# A nanobody interface on dynein light chain

The target was dynein light chain from bilaterian animals, a small subunit of the dynein motor complex. The site combined an exposed strand, whose backbone was available for pairing, with the face of a neighboring helix carrying both polar and nonpolar side chains.

Target sequence: MSQHSHSSSSSDEDTKETKTENKAVIKKTDMNLEMQQAAVDATYAAMEAYEKEKDVAANVKREFDKKYSPTWNCFVGKDFGCYLTHQKGTFIYFLLMGKAVLLFKAGEYAADD

Starting nanobody: QVQLVESGGGSVQPGESLRLSCQASGRISSLYSMAWYRQAPGKQRELVARIFSSGFELYGDSAWGRFTISRDNTRNTVYLQMTSLNVEDTAVYYCNGEKTDENGLYNRKSYWGRGTQVTVSS

In silico complex, binder last:
Amino acid sequence: MSQHSHSSSSSDEDTKETKTENKAVIKKTDMNLEMQQAAVDATYAAMEAYEKEKDVAANVKREFDKKYSPTWNCFVGKDFGCYLTHQKGTFIYFLLMGKAVLLFKAGEYAADD
Amino acid sequence: QVQLVESGGGSVQPGESLRLSCQASGRISSLYSMAWYRQAPGKQRELVARIFSSGFELYGDSAWGRFTISRDNTRNTVYLQMTSLNVEDTAVYYCNGEKTDENGLYNRKSYWGRGTQVTVSS
């Protein structure tokens, strides 16, 4: 039985607190522990490899599509608000290297078993 | 094989501080990171803090601003300095060690300690 969840966040205040480059914080998630850690590790690796936020997001999304099946969405930025619907257990919002990172699967109907 | 032993748990009053220690032994040179998790009665286990071999630190939201993770490589010990404790911090605190590949997605292996009780009560 599938369920949907809603989450909202504002990134501009949060990212000021993590501009110290060796610290990060998980702000919100309903992922299991393994998936949470995978999200942070994949994003850390992507930020080491890519300079542009869209390239970081693309890499993280692709790695999650491979490991946890399509279709993931990833946002990376410093100044945004969000309100979204996601599949249960697929949402994480965290701060890393002065950026807010959002990773989730969108809500689906009827086909999600 | 990695063994993790926690110490430093106990009972304190709200507003007080406590430092937890986790000593690692065995094949520890291959650990990528070490962490503290906690589990309160009736709640899911949650991340408190993680420190990577690079020195990078990751915090859960409830710990951010109040708790500090640190590592002593000469003693193979990781610490959690907890300040401004409140009743909601009451939980069993577990040490965790992880081996993982460079991408953080493959070949993950997790090791857990037995836990140490922290109780905050007025």

All structures and mutation effects here came from computational predictions, and none was measured. Residues are numbered sequentially along each chain, without an antibody numbering scheme.

In the starting model, the binder's CDR2 ran alongside the target strand, with Glu57, Tyr59 and framework residue Asp61 making backbone hydrogen bonds to target Asn22, Ala24 and Ile26. On the helix, binder Arg50 hydrogen-bonded to target Gln37, and binder Arg108 formed a salt bridge with target Asp41. Each step was made from, and compared with, the best design so far, called the baseline.

## CDR1 and CDR3 around target Asp41

Step 1, Tyr32→Lys in CDR1, was predicted to destabilize the complex severely. The tyrosine had only grazed target Asp41. Although lysine could in principle pair with that carboxylate, the variant could not be placed reliably on the target, and the slight original contact did not explain so large a loss.

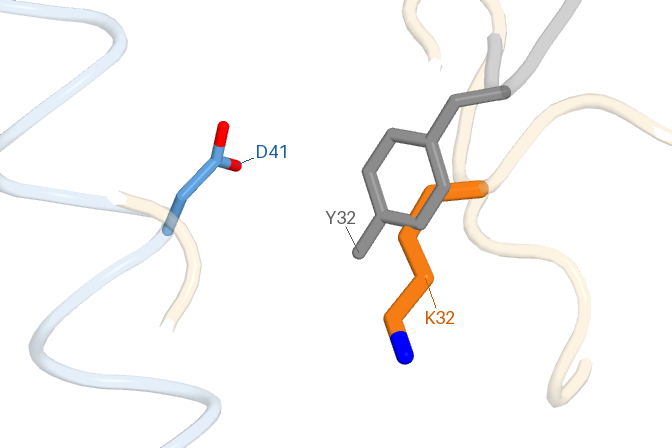
Tyr32→Lys beside target Asp41, with the old side chain in gray, the new one in orange and the target in blue. The close-ups each come from a single predicted structure, whose polar contacts are dashed; the text follows the consensus of the predictions, so the two can differ.

Step 2 combined Asn103→Gln + Gly104→Ala in CDR3, and strong destabilization was predicted. Binder Asn103 had lightly touched target Asp41 and Ala42, while Gly104 brushed target Ala38 and Asp41. The variant had no dependable binding geometry. The loop may have needed glycine's flexibility, but neither mutation was tested alone.

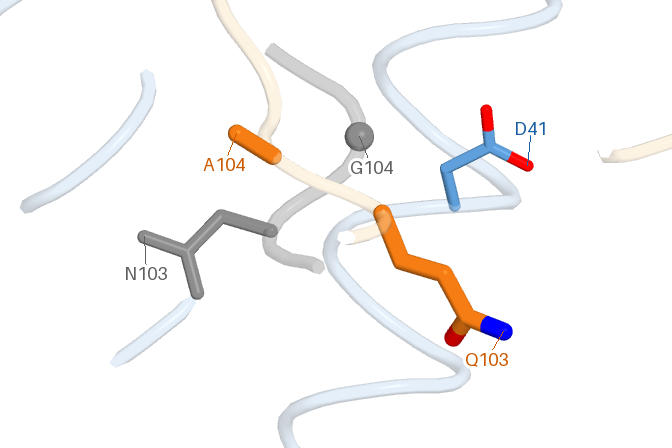
Asn103→Gln + Gly104→Ala, overlaid on the earlier pose near target Asp41.

## The CDR2 strand and its neighbors

In step 3, Phe56→Tyr was predicted to destabilize the complex greatly. This CDR2 phenylalanine had rested against target Asn22, Lys23, Ala24, Tyr44 and Leu96, between the strand and the helix. Adding a hydroxyl left the binder's placement uncertain, perhaps because a polar group was costly to bury in this partly hydrophobic patch.

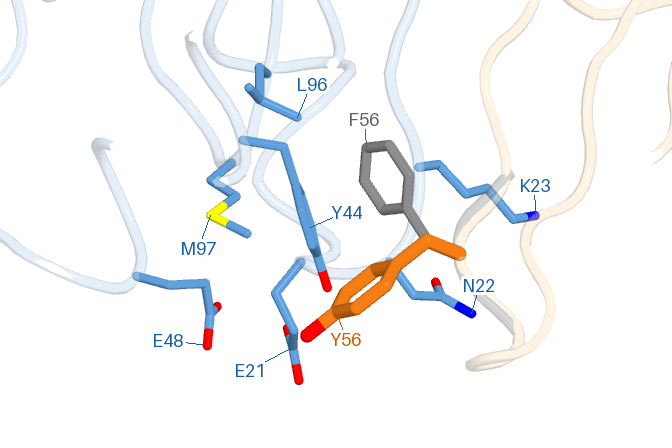
Phe56→Tyr, overlaid on the earlier pose among target residues including Asn22, Lys23, Tyr44 and Leu96.

Step 4, Tyr59→Phe, was predicted to stabilize the complex and became the baseline. Position 59 kept its backbone hydrogen bonds to target Ala24 and Ile26, and now also lay against target Lys23. Nearby, binder Trp64 gained a hydrogen bond and packing with target Asp14. Removing the hydroxyl may have let both aromatic residues settle more closely.

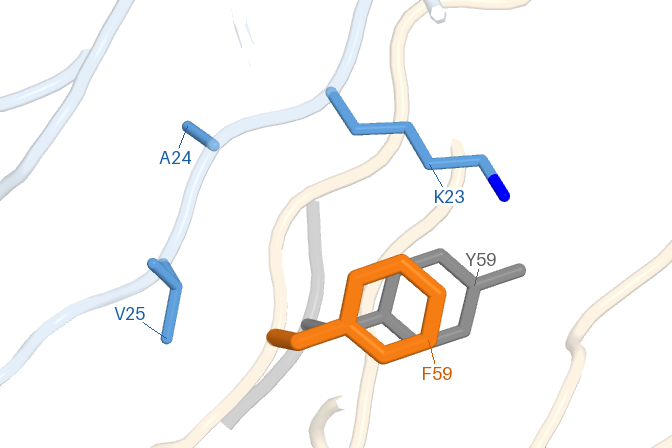
Tyr59→Phe alongside target Lys23, Ala24 and Val25.

For step 5, Gly55→Ala + Phe59→Ser, the prediction was a much less stable complex. Binder Gly55 had made only glancing contact with target Asn22, whereas Phe59 had covered target Lys23 and paired with the strand. No trustworthy arrangement emerged. Serine can make the same backbone bonds, so the lost ring or the added methyl at 55 could have been responsible.

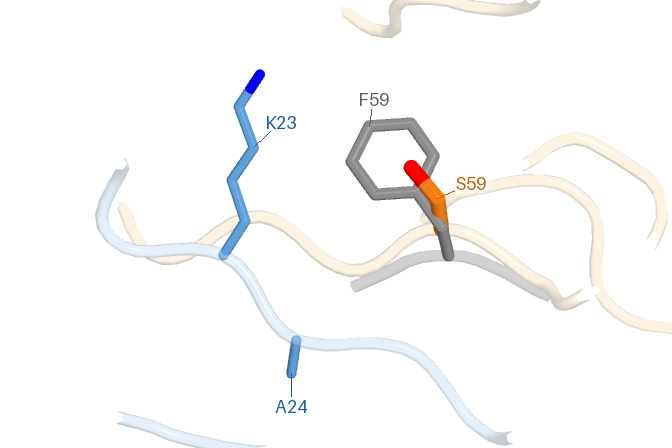
Phe59→Ser, superimposed on the earlier pose beside target Lys23 and Ala24.

Gly55→Lys, alone in step 6, was also predicted to be strongly destabilizing. A residue at the edge of target Asn22 acquired a long, charged side chain, and the binder no longer docked convincingly. Together with step 5, this suggested that position 55 needed glycine's small size or backbone freedom.

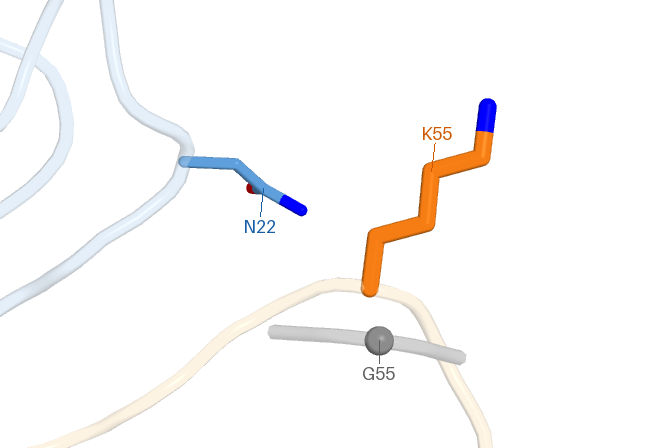
Gly55→Lys, superimposed on the earlier pose near target Asn22.

Step 7 paired Tyr32→Arg + Phe56→Leu and was predicted to stabilize the complex, so both mutations were carried forward. Binder Arg32 turned a marginal contact with target Asp41 into a salt bridge. Binder Leu56 gave up contact with target Ala24 but stayed against Asn22, Lys23, Tyr44 and Leu96. Neither mutation could be credited separately, and the earlier lysine result argued against positive charge at 32 being sufficient.

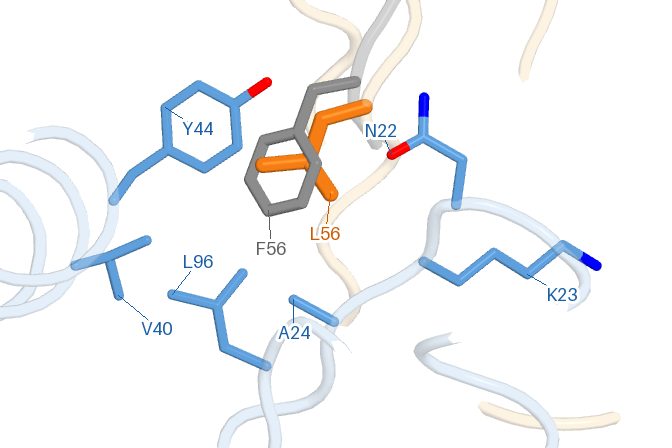
Phe56→Leu among target Asn22, Lys23, Ala24, Val40, Tyr44 and Leu96.

With Leu58→Phe in step 8, predicted stability fell sharply. The binder's leucine had nestled against target Ala24, Val25, Ile26 and Val40, an aliphatic surface spanning strand and helix. Phenylalanine preserved the hydrophobic character but yielded no reliable model of the complex. Its larger, rigid ring probably did not fit beside the paired backbones.

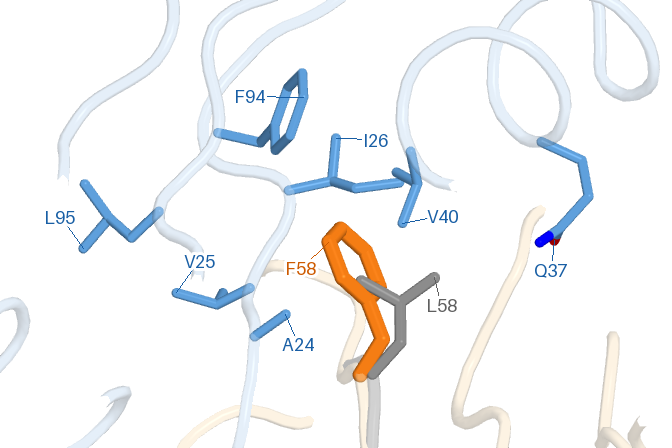
Leu58→Phe, laid onto the earlier pose near target Ala24, Val25, Ile26 and Val40.

Step 9, Phe59→Leu + Tyr106→Asp, was predicted to destabilize the complex heavily. Binder Leu59 retained the strand hydrogen bonds and touched target Lys23 and Val25, but Asp106 in CDR3 lost the tyrosine's packing against target Lys67. The binder shifted, breaking the contacts of its Arg32, Arg45 and Arg50 with target Asp41, Leu33 and Gln37, respectively. The damage thus extended well beyond the two mutations, whose shares remained unresolved.

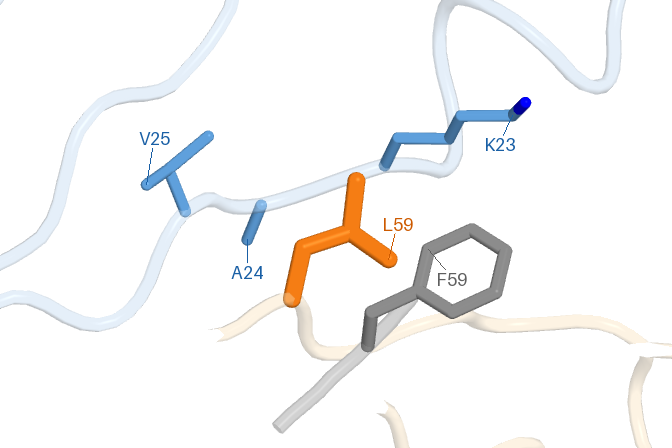
Phe59→Leu next to target Lys23, Ala24 and Val25.

Step 10, Ser54→Val, left predicted stability essentially unchanged. The binder's serine had skimmed target Asn22 and Tyr44, and valine made fuller contact with the Tyr44 ring. This added nonpolar contact brought no net benefit, and the baseline kept serine.

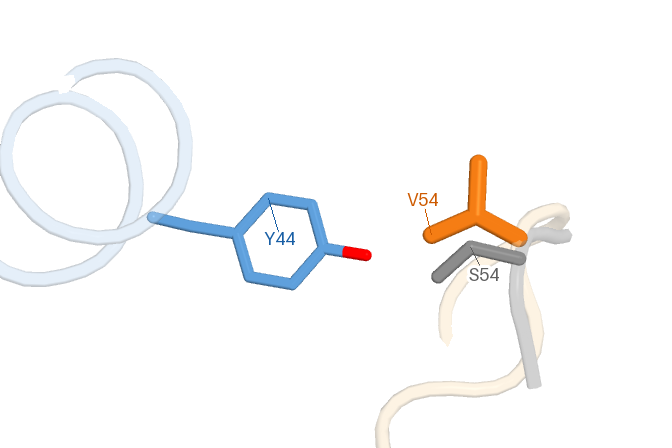
Ser54→Val beside target Tyr44.

A large destabilization was predicted for Glu57→Arg in step 11. Binder Glu57 had paired through its backbone with target Asn22 and Ala24, and the variant's position on the target was unresolved. Backbone bonds alone did not explain this sensitivity, though reversing the charge near target Lys23 may have introduced repulsion.

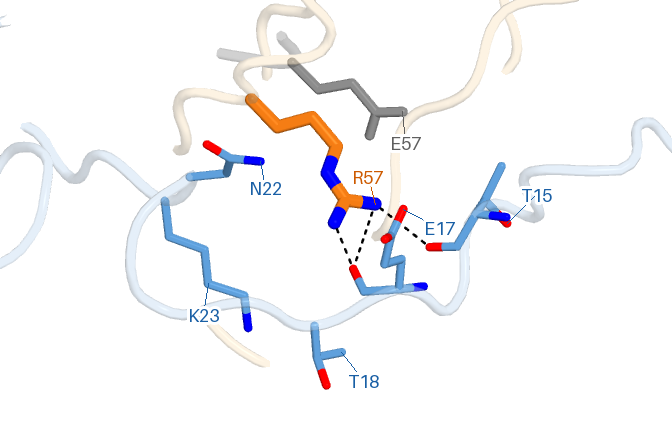
Glu57→Arg with target Thr15, Glu17, Thr18, Asn22 and Lys23.

## The helix face and the patch at target Tyr44

Step 12 introduced Leu105→Glu + Arg108→Asn in CDR3 and was predicted to destabilize the complex markedly. In the baseline, binder Leu105 had leaned on target Asp41 and Ala42, and Arg108 had formed a salt bridge with that aspartate. Neither replacement held a consistent contact, and new packing between binder Ser54 and target Tyr44 did not compensate. A more negative, less hydrophobic loop plausibly suited this acidic stretch poorly.

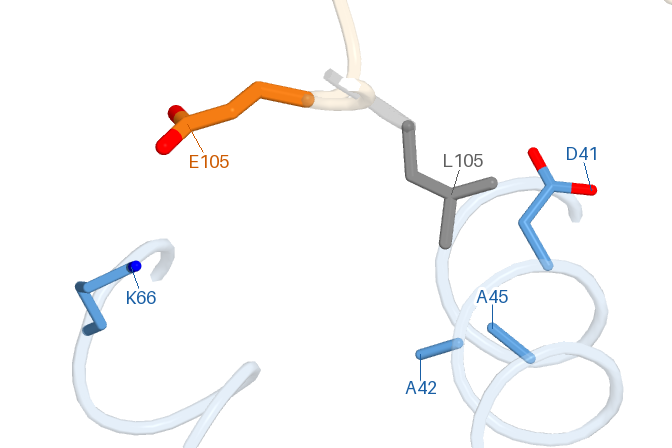
Leu105→Glu near target Asp41, Ala42, Ala45 and Lys66.

Phe52→Leu in CDR2, step 13, gave a complex predicted to be far less stable. The phenylalanine had only brushed target Gln37 and Asp41, and leucine kept just a faint contact with Asp41. These contacts did not account for the size of the effect, although the ring might have supported neighboring binder side chains.

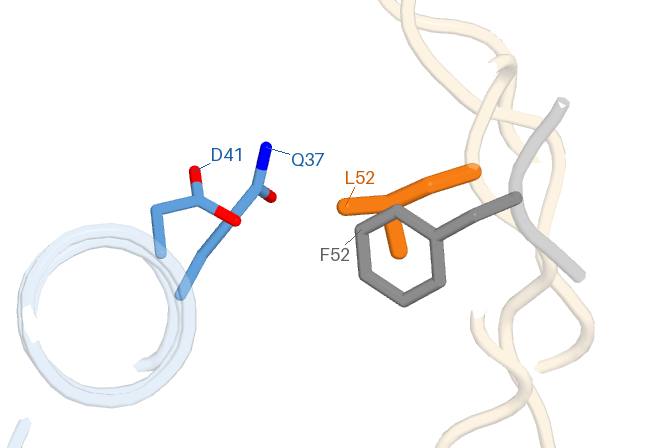
Phe52→Leu opposite target Gln37 and Asp41.

In step 14, Leu56→His was predicted to destabilize the complex severely. Leucine's packing against target Asn22, Lys23, Tyr44 and Leu96 gave way to an uncertain binding mode. As with tyrosine earlier, a more polar side chain appeared ill suited to this patch.

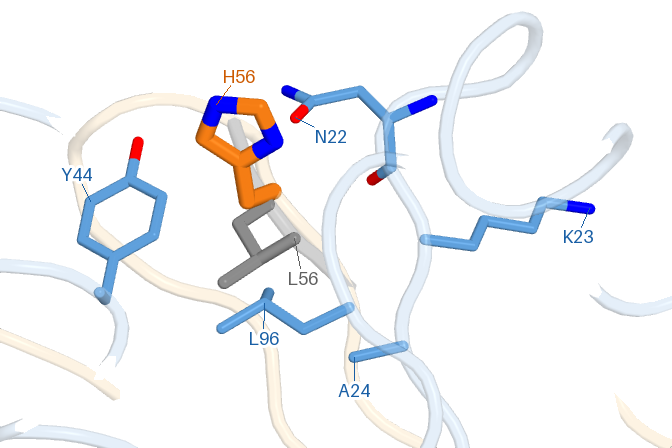
Leu56→His, overlaid on the earlier pose with target Asn22, Lys23, Ala24, Tyr44 and Leu96.

Step 15 made Leu56→Glu, again with a steep loss of predicted stability. No credible docking replaced the leucine's contacts. Although target Lys23 was close, any attraction to it was probably outweighed by the cost of stripping water from a carboxylate beside target Tyr44 and Leu96.

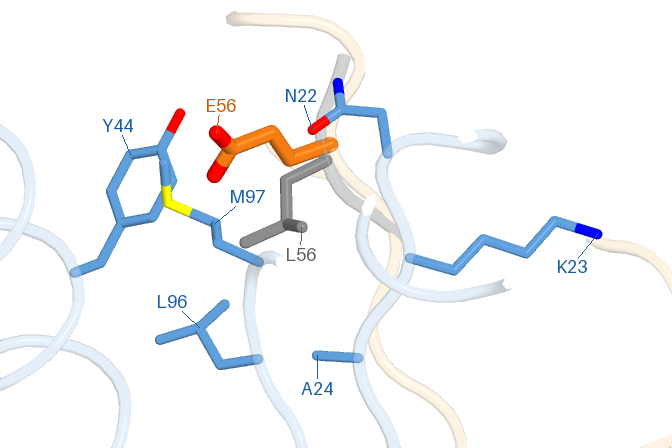
Leu56→Glu, overlaid on the earlier pose near target Lys23, Tyr44, Leu96 and Met97.

Step 16, Phe52→Arg, was predicted to destabilize the complex, though less than leucine had at this position. In place of the ring's light contacts, arginine made a hydrogen bond to target Gln37 and a salt bridge with Asp41. These favorable-looking bonds did not explain the outcome. Losing the aromatic ring, or adding charge near binder Arg32, Arg50 and Arg108, may have cost more than they returned.

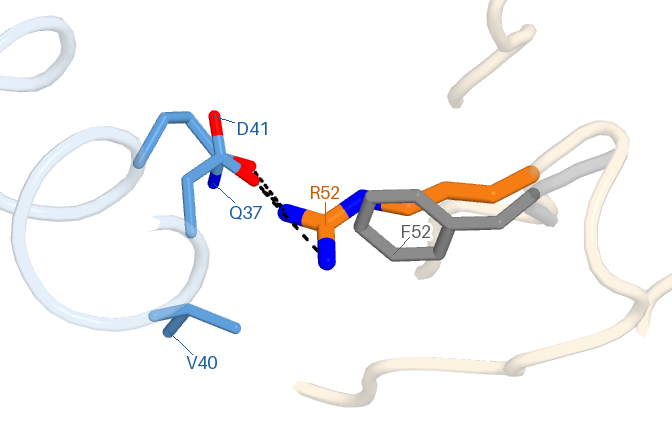
Phe52→Arg facing target Gln37, Val40 and Asp41.

Step 17, Phe52→Tyr, was predicted to stabilize the complex and entered the baseline. Where phenylalanine had scarcely reached target Gln37 and Asp41, tyrosine hydrogen-bonded to both. Set against leucine and arginine, this suggested that the position benefited from keeping an aromatic ring while adding an uncharged polar tip.

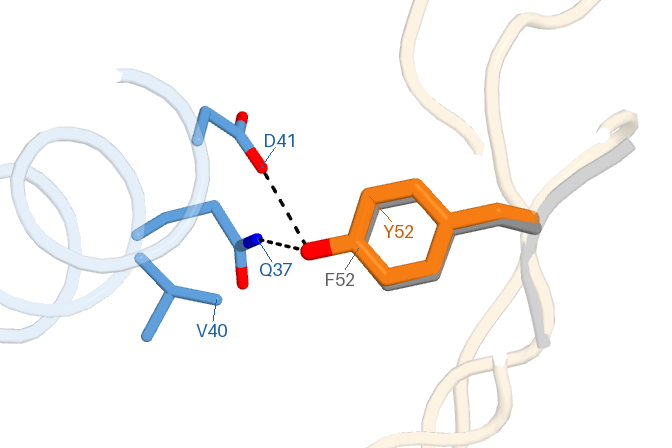
Phe52→Tyr facing target Gln37, Val40 and Asp41.

Arg50→Phe + Arg108→His, in step 18, was predicted to be strongly destabilizing. Binder Phe50 still lay against target Gln37 but could not supply arginine's hydrogen bond. Binder His108 lost both the packing with target Gln37 and the Asp41 salt bridge, merely grazing Lys67. Target Gln37 gained a hydrogen bond from binder Tyr37 but lost the one from Tyr52, and binder Leu105 left target Ala38. Disruption of this polar network probably outweighed the relief of binder Glu98 no longer sitting close to target Asp41, though neither mutation was isolated.

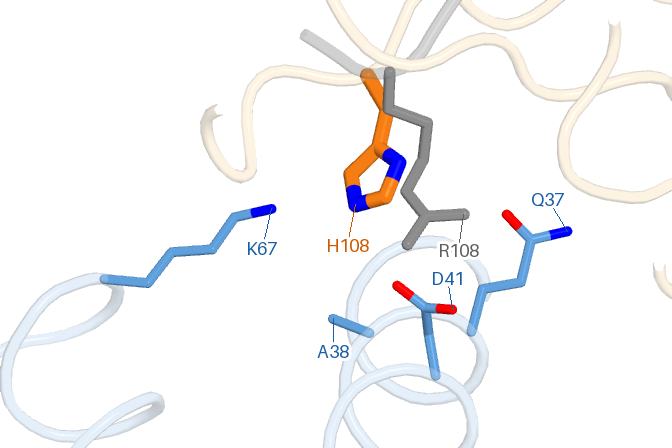
Arg108→His with target Gln37, Ala38, Asp41 and Lys67.

Step 19, Leu56→Tyr + Glu57→Gln, was predicted to destabilize the complex greatly. Binder Tyr56 kept leucine's partners, added target Ala24 and Met97, and hydrogen-bonded to the Met97 backbone. Binder Gln57 preserved the strand pairing and touched target Lys23. The richer contacts did not explain the loss, which could have reflected a polar group at 56, removal of the negative charge at 57, or both.

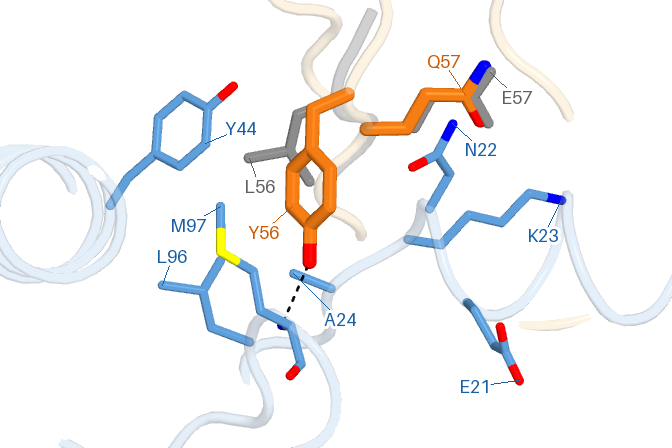
Leu56→Tyr + Glu57→Gln among target residues including Asn22, Lys23, Ala24, Tyr44, Leu96 and Met97.

## The interface as a whole

The best design was the baseline from step 17, carrying Tyr32→Arg + Phe52→Tyr + Phe56→Leu + Tyr59→Phe. Its complex was predicted to be far more stable than the starting one, and its interface was modelled with confidence.

Final nanobody: QVQLVESGGGSVQPGESLRLSCQASGRISSLRSMAWYRQAPGKQRELVARIYSSGLELFGDSAWGRFTISRDNTRNTVYLQMTSLNVEDTAVYYCNGEKTDENGLYNRKSYWGRGTQVTVSS

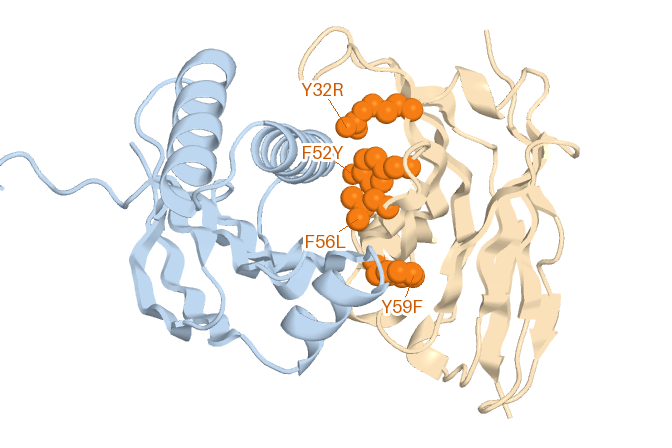
The final complex, with the target in pale blue, the binder in pale orange and side chains that differ from the start as orange spheres.

Along the target strand, the predictions favored backbone pairing through binder positions 57, 59 and 61, supported by closely fitting nonpolar side chains: leucine at 56 and 58, and phenylalanine at 59. Glycine at 55 and glutamate at 57 were best retained. The framework contributed contacts that no mutation tested, with binder Tyr37 and Arg45 on target Leu33, binder Asp61 paired with target Lys27, and binder Trp64 against target Asp14, Glu17, Lys23 and Val25.

On the helix, they favored a polar network around target Gln37 and Asp41, supplied by binder Arg50, Tyr52 and Arg108, with hydrophobic Leu105 packed alongside. Binder Arg32 was retained, but its salt bridge was not among the final contacts, so its role was less certain.

The predictions disfavored polar or charged side chains at binder position 56, a bulky ring at 58, positive charge at 55 or 57, lysine at 32 and loss of the aromatic ring at 52. Every variant that altered CDR3 also fared far worse, though each carried two mutations. Extra contacts alone were a poor guide: the favored designs kept the strand pairing and matched each side chain's size and polarity to the surface it faced.